Student: This site poses a mixed chemical problem. An acidic and a basic side chain lie close together, so a charge that suits one may repel the other, and around them are tryptophans, a methionine, glycines and a proline. A binder has to satisfy the charges and cover the greasy parts at once. The target is a nuclear transport factor 2 family protein from a Flavobacteriales bacterium, and the binder is a 71-residue minibinder.
Target sequence: MSRLLVSVLLLLPCVAAAQDPEAVVRKLFADFWNGAEVGSVEELMAPATMAHTPFLGEEGRTINPGQARAWRVRMAAQMPDLHYTLDSLWTSGDTVLVRGMAAFTHDRAVDTPWGRAFPTGERVEYPVDMAFRMESGKVQEFWDRGDGTTLRRELGLR
Starting binder sequence: MVTIEAKSFDDLSEKVKEAIKEELPDASDEEIEHDLGIIKMQAMMADFPEDGSPLTFEVDVENRTITEVIN

The predicted pose of the binder on its target:
């Protein structure tokens, strides 16, 4: 009885953790972004991850897990109820693609590439469109593919 | 171009705000906060050491950019 339980337990963690890039991306959203489990980011991201955001231009920027953690903490200070809902997630080659929605209550000043948005008290919702290139079970590169149009409008920024 | 040393994100934010005021003395409070938001967003990933060692930044107020200087 107990030898069978130990064998099953040892197999499950290795198989699940090593081979499912979609599970890693779901965990990034569920635990790191939505759940404030910032200590797990080293298990989900490569030590040098290439990040592409609209304000960094075409070349993007290399970040490490510590920088991702710093970013998460600062976003939470401005948007403490920010929550991501994934509508669809699928894999194309080595890349996991995500479509969904983000939402928060705009009750604090929010810093953006378009300026500082002063609180309106309104609920803000905007689409999420991201791609994550996976390597060895970790995020090696990602793109924020959203153009920011809905977020900018919802924040009252030109 | 202004060189800023900061020990925390709040410290950086205060120093950037003062740099904007110094270079744009006629700017309204709203214009200052607008430029501050753009510059701060670019530094949201700055990972300040726990031992209190400062990070160094180059801030271009005219172009509203900030870059961490790595030595």
């Amino acid at each position: 009885m107990s030898r069978l339980l130990v064998s099953v337990l040892l197999l499950l963690p290795c198989v699940a953790a090593a081979q499912d890039p979609e599970a890693v991306v779901r965990k990034l959203f569920a635990d790191f972004w939505n759940g404030a489990e910032v200590g797990s980011v080293e298990e989900l991201m490569a030590p040098a991850t290439m990040a592409h955001t609209p304000f960094l231009g075409e070349e993007g920027r290399t970040i490490n897990p510590g920088q991702a953690r710093a970013w998460r903490v600062r976003m939470a200070a401005q948007m403490p109820d920010l929550h991501y809902t994934l509508d669809s997630l699928w894999t194309s080659g080595d890349t996991v693609l995500v479509r969904g929605m983000a939402a928060f209550t705009h009750d604090r000043a929010v810093d953006t590439p378009w300026g500082r948005a002063f609180p309106t008290g309104e609920r803000v919702e905007y689409p999420v469109d991201m791609a994550f290139r996976m390597e060895s079970g970790k995020v090696q590169e990602f793109w924020d593919r959203g153009d920011g149009t809905t977020l900018r409008r919802e924040l009252g920024l030109r | 171009m202004v060189t800023i040393e900061a020990k925390s994100f709040d410290d950086l934010s205060e120093k950037v705000k003062e740099a904007i005021k110094e270079e744009l003395p006629d700017a309204s409070d709203e214009e200052i906060e607008h430029d501050l938001g753009i510059i701060k967003m670019q530094a949201m990933m700055a990972d300040f050491p726990e031992d209190g060692s400062p990070l160094t930044f180059e801030v271009d107020v005219e172009n509203r950019t900030i870059t961490e200087v790595i030595n």
What holds the two together at the outset?

Tutor: Everything here is computed, not measured: the structures are modelled, and the outcomes are predictions of binding taken from a model's own score for the interface. In the starting model, the binder's helix 2 does most of the work. Its E33 forms a salt bridge with the target's R116 and K40 forms one with D111. H34 and I38 cover W114 and G115, M41 lies against F55 and the D111 to P113 loop, and M44 covers W71, R74 and M75. Just past the helix, M45, A46 and D47 meet the target's helical face, while F9 on helix 1 rests on R74. Each round makes an edit to the best design so far, which we call the parent.

Student: Start with K40, in helix 2. Does K40P weaken the interaction between the binder and the target?

Tutor: Yes, the model predicts a much weaker interaction, so the parent keeps K40. The lysine contacts D111 and pairs with its charge, though it also sits near the like-charged R116. P40 has no lasting contact with the target. Proline also fits poorly within a helix, which probably adds to the damage.

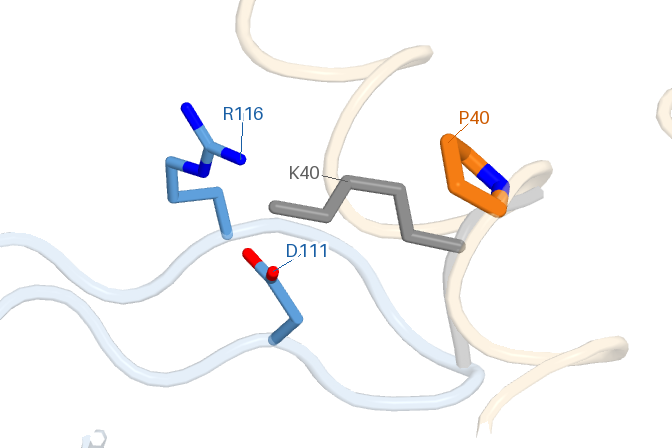
Close-up of K40P, with the old side chain gray, the new one orange, and the target's D111 and R116 blue. In every panel, a dashed line is a polar contact in that particular model; only those that persist from model to model count as bonds in the text.

Student: Next is M45, in the loop after helix 2. Would M45F likely compromise the hold of the binder on the target?

Tutor: Unlikely; the predicted hold stays about the same, and the parent is unchanged. M45 lies against the target's I63, Q67 and W71. F45 keeps all three and also reaches F55 and L56. Both side chains are large and greasy, which may be why the swap matters so little; the extra contacts bring no predicted gain.

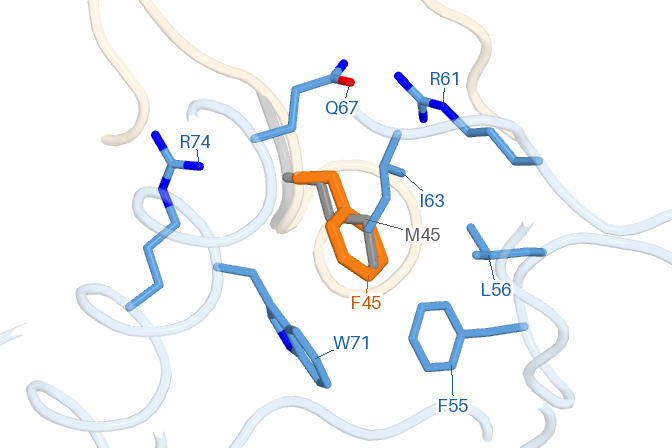
Close-up of M45F beside the target's F55, L56, R61, I63, Q67, W71 and R74.

Student: Back to position 40, this time with an aromatic ring. Does K40F compromise recognition of the target?

Tutor: No, predicted recognition is about the same, and K40 stays in the parent. That is surprising on contacts alone, because the salt bridge with D111 goes and F40 only grazes D111 and R116. Perhaps losing the lysine's repulsion from R116 offsets the lost attraction.

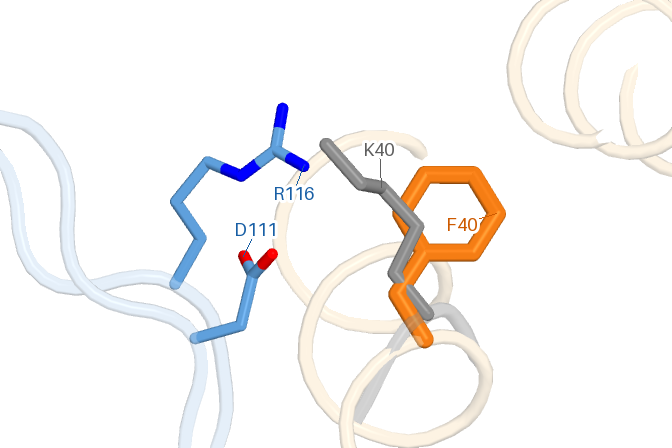
Close-up of K40F near the target's D111 and R116.

Student: Tyrosine is phenylalanine with a hydroxyl added. Categorise K40Y: affinity-enhancing, affinity-reducing, or affinity-neutral.

Tutor: Affinity-reducing, by prediction, though less severely than proline, so the parent still has K40. Y40 rests against D111 but can't replace the lysine's positive charge. The lost charge can't be the whole reason, since F40 lacks it too and holds level. The contacts don't explain why tyrosine fares worse than phenylalanine.

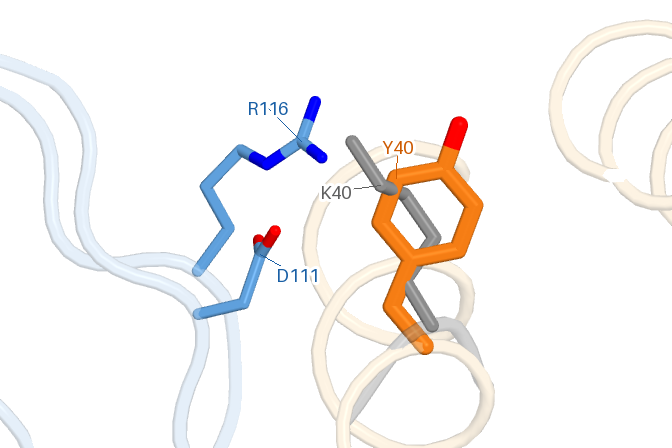
Close-up of K40Y near the target's D111 and R116.

Student: One residue along helix 2 is M41. Is M41Y deleterious to binding of the target?

Tutor: No; it is predicted to be advantageous, a plain improvement, and Y41 enters the parent. M41 touches the target's F55, D111, T112 and P113, and Y41 touches the same four. The gain therefore doesn't come from reaching a new residue. An aromatic ring may simply cover this mixed patch better than methionine's flexible chain.

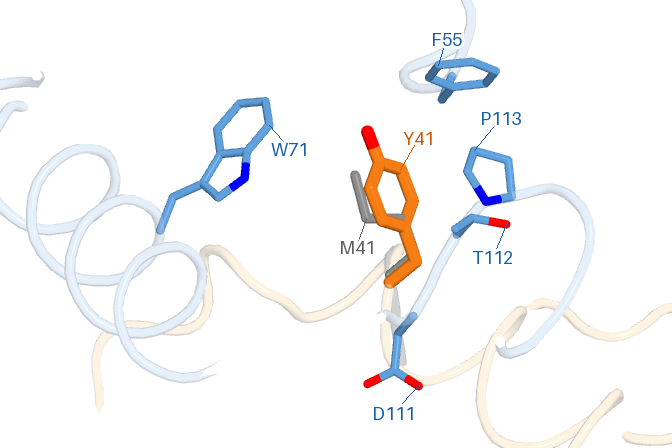
Close-up of M41Y beside the target's F55, W71, D111, T112 and P113.

Student: G37 is also in helix 2, and has no side chain. Suppose G37Y were present in the parent, which now carries Y41. Would this binder become a poorer binder of the target?

Tutor: Yes, a much poorer one by prediction, so G37 stays. The glycine makes only slight contact with D111, T112 and R116. Y37 gains plenty: it lies against D111, G115 and R116, and its side chain hydrogen-bonds to the backbone of T112 and G115. But its neighbours pay. E33 loses its salt bridge with R116 and its contact with F118, and H34 no longer covers G115. The likeliest reason is size: the new side chain needs room that the old contacts were using.

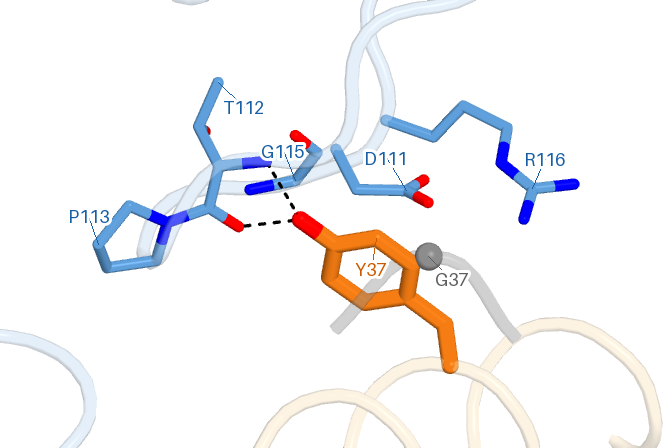
Close-up of G37Y beside the target's D111, T112, P113, G115 and R116.

Student: What about a charged side chain there, one that could pair with R116? Does G37E weaken the interaction between the binder and the target?

Tutor: Yes, the interaction is predicted to be far weaker, and the parent keeps G37. E37 does form a salt bridge with R116, but it also brings a negative charge close to D111. Meanwhile E33 loses its own salt bridge with R116 and its hold on F118, and H34 again loses G115. One salt bridge seems to have replaced another, with repulsion and lost packing as the probable cost.

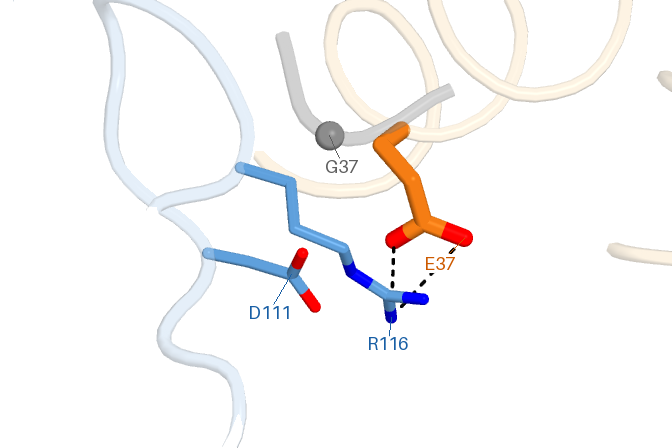
Close-up of G37E near the target's D111 and R116.

Student: M44 sits at the end of helix 2. Would M44Y likely compromise the hold of the binder on the target?

Tutor: Unlikely; the hold is predicted to stay about the same, and M44 remains in the parent. M44 covers W71, R74 and M75, and its backbone hydrogen-bonds to W71 and R74. Y44 keeps all of that, while its side chain adds contacts and hydrogen bonds with Q78 and D111. Perhaps those polar contacts only repay what the hydroxyl gives up in leaving water.

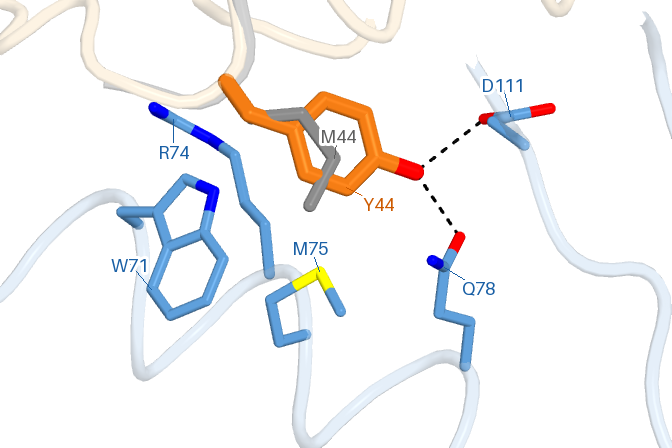
Close-up of M44Y beside the target's W71, R74, M75, Q78 and D111.

Student: Return to Y41, now part of the parent. Does Y41F compromise recognition of the target?

Tutor: No, recognition is predicted to be about as good, and the parent keeps Y41. F41 touches the same F55, D111, T112 and P113. Removing the hydroxyl costs little, which suggests that the aromatic ring matters more here than the polar group.

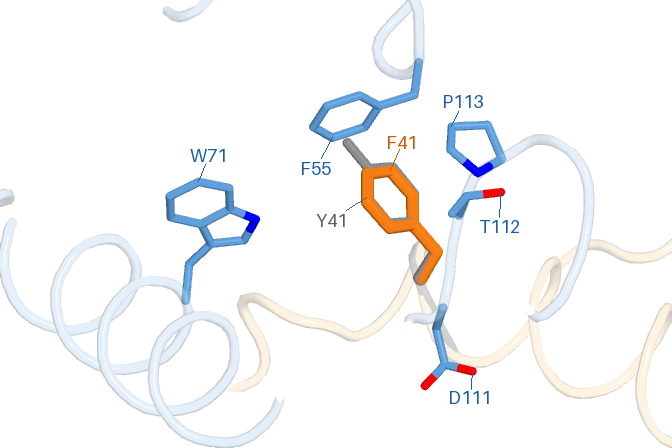
Close-up of Y41F beside the target's F55, W71, D111, T112 and P113.

Student: F9 is over on helix 1. Categorise F9Y: affinity-enhancing, affinity-reducing, or affinity-neutral.

Tutor: Affinity-neutral, by prediction, so F9 stays in the parent. Phenylalanine and tyrosine both lie against the target's R74, and no other contact appears. The ring is common to both, so the added hydroxyl probably has little to do.

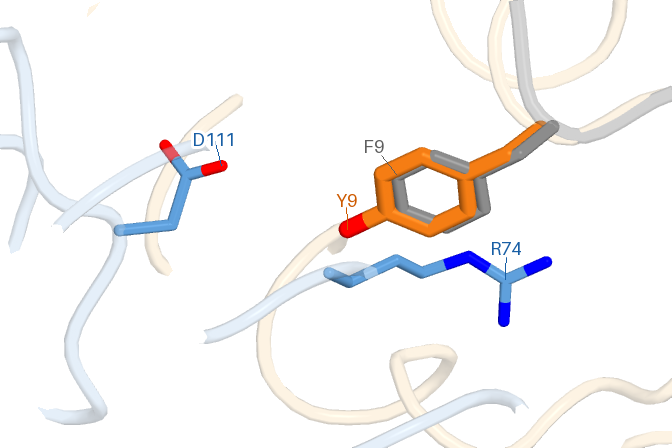
Close-up of F9Y near the target's R74 and D111.

Student: A46 is in the loop after helix 2, and tryptophan would be a big jump in size. Is A46W deleterious to binding of the target?

Tutor: Yes, severely so by prediction, and the parent keeps A46. The alanine's backbone hydrogen-bonds to R74. W46 keeps that bond and gains contact with R61, so the listed contacts alone would not foretell such a drop. Tryptophan's bulk probably strains a place that suits a small residue.

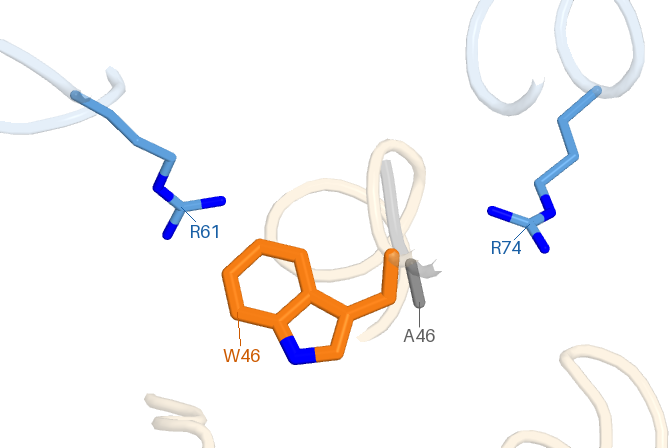
Close-up of A46W near the target's R61 and R74.

Student: Aspartate is shorter than glutamate. Suppose G37D were present. Would this binder become a poorer binder of the target?

Tutor: Yes, far poorer by prediction, so G37 stays once more. D37 brings its negative charge close to D111 and, unlike E37, makes no salt bridge with R116. E33 again loses R116 and F118, and H34 loses G115. The backbone of Q42 gains a hydrogen bond to R61, but that doesn't rescue the design. Like charges probably add to the trouble, though the uncharged Y37 fails as badly, so charge can't be the whole story.

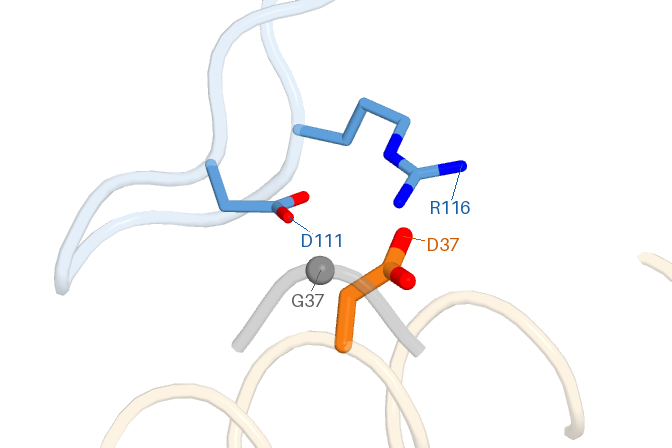
Close-up of G37D near the target's D111 and R116.

Student: Now proline in the loop, at position 45. Does M45P weaken the interaction between the binder and the target?

Tutor: No, the interaction is predicted to tighten, a plain gain, and P45 joins Y41 in the parent. In that parent, M45 touches I63 and W71. P45 keeps W71, trades I63 for Q67, and the backbone of Q42 gains a hydrogen bond to R61. Proline is rigid, which may help hold this loop in a binding shape. Inside the helix, at position 40, the same residue does great harm.

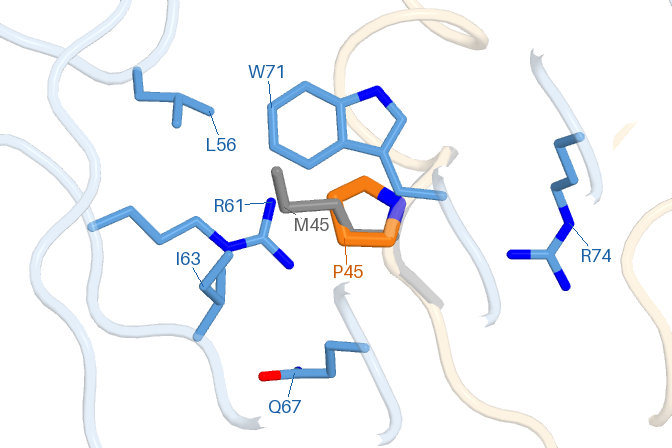
Close-up of M45P beside the target's L56, R61, I63, Q67, W71 and R74.

Student: S13 is on helix 1. Would S13G likely compromise the hold of the binder on the target?

Tutor: Unlikely; the hold is predicted to stay about the same, and S13 remains in the parent. Neither serine nor glycine has a lasting contact with the target, so there is probably little at the interface for this edit to change.

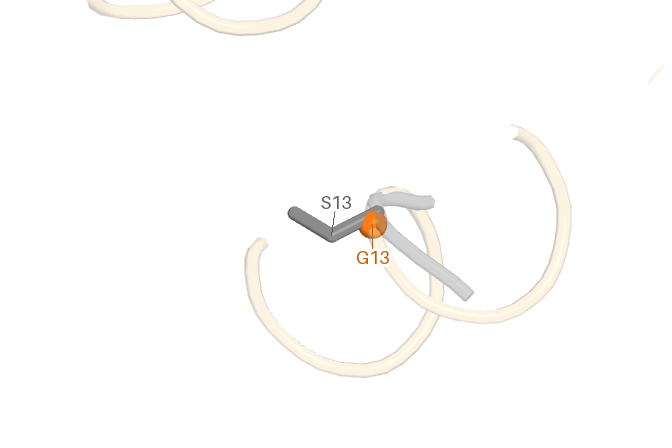
Close-up of S13G, with no target residue close enough to be drawn.

Student: Back to position 40, keeping the positive charge this time. Does K40R compromise recognition of the target?

Tutor: No, recognition is predicted to improve plainly, and the parent now carries R40, Y41 and P45. Like the lysine, R40 lies against D111, forms a salt bridge with it, and sits near the like-charged R116. The listed contacts don't separate the two. Arginine's larger charged group may serve D111 better, but that is only an inference.

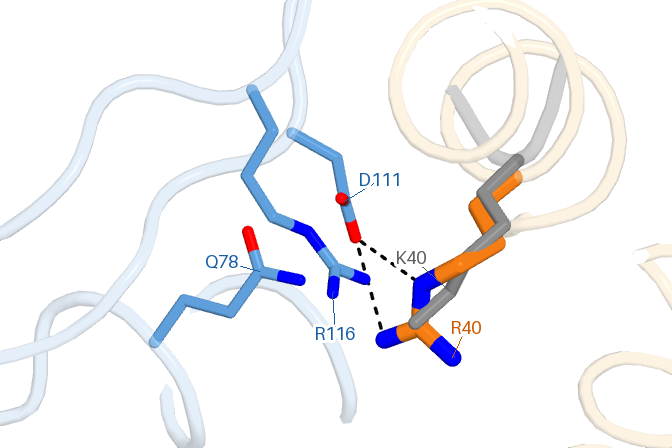
Close-up of K40R near the target's Q78, D111 and R116.

Student: L36 is in helix 2. Categorise L36N: affinity-enhancing, affinity-reducing, or affinity-neutral.

Tutor: Affinity-reducing, and strongly so by prediction; the parent keeps L36. The leucine only grazes R116, so lost target contact is a poor explanation. For N36 the model gives no placement it can trust, so its contacts can't be read. Swapping a greasy side chain for a polar one may upset the binder's own packing.

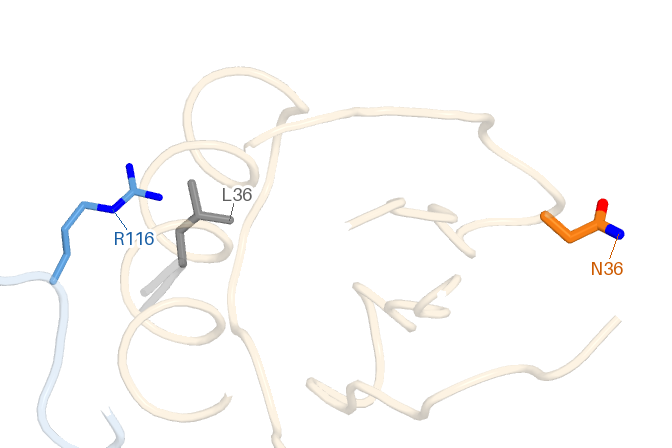
Close-up of L36N, laid onto the earlier design's pose, near the target's R116.

Student: And E33, also in helix 2, with its charge reversed. Is E33R deleterious to binding of the target?

Tutor: Yes, it is predicted to be plainly deleterious, and the parent keeps E33. The glutamate pairs with R116 and covers F118. R33 still touches both, and its side chain hydrogen-bonds to the backbone of R116, but the salt bridge is gone. Two positive charges now face each other, and their repulsion is the probable reason.

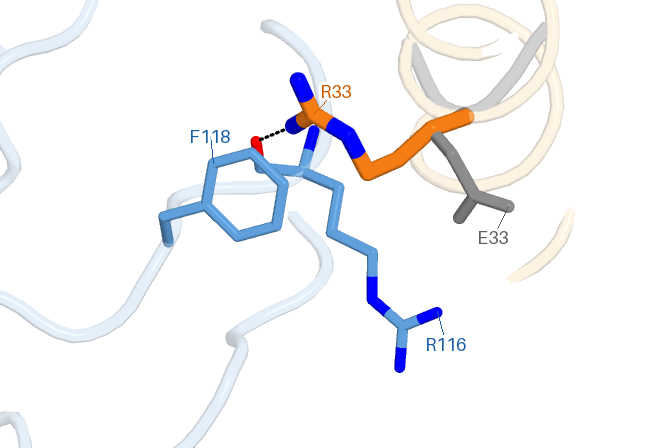
Close-up of E33R near the target's R116 and F118.

Student: Which design stands at the end?

Tutor: The last parent, which is the start plus K40R/M41Y/M45P. It is predicted to bind far better than the start, and its modelled interface is confident.
Final binder sequence: MVTIEAKSFDDLSEKVKEAIKEELPDASDEEIEHDLGIIRYQAMPADFPEDGSPLTFEVDVENRTITEVIN

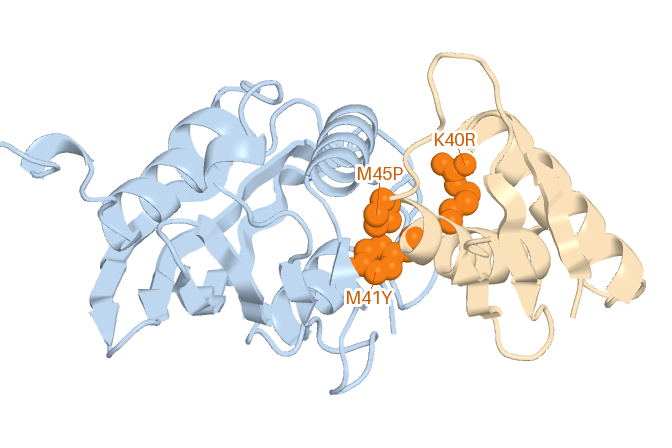
The whole final complex, with the target pale blue, the binder pale orange, and the side chains that differ from the start shown as orange spheres.

Student: So what does this target want from a binder?

Tutor: The predictions favor a helix that answers each charge with its opposite. Position 33 wants a negative side chain for R116. Position 40 does best with arginine facing D111; lysine is acceptable, phenylalanine matches lysine, tyrosine is worse, and proline is to be avoided.

Position 41 favors an aromatic ring against D111, T112 and P113, with or without a hydroxyl. Position 44 accepts methionine or tyrosine over W71, R74 and M75, and position 9 accepts either phenylalanine or tyrosine on R74. In the loop, position 45 favors proline, while 46 should stay small, since tryptophan does great harm there.

Keep glycine at 37: all three side chains tried there cost E33 and H34 their contacts, whatever they gained themselves. Keep leucine at 36 rather than asparagine, even though it hardly meets the target. H34, I38 and D47 also touch the target in the final model, but no edit tests them, so their importance remains open.

The broader lesson is that a new contact is worth only what it leaves intact around it. Whether any of these designs really binds is still unknown.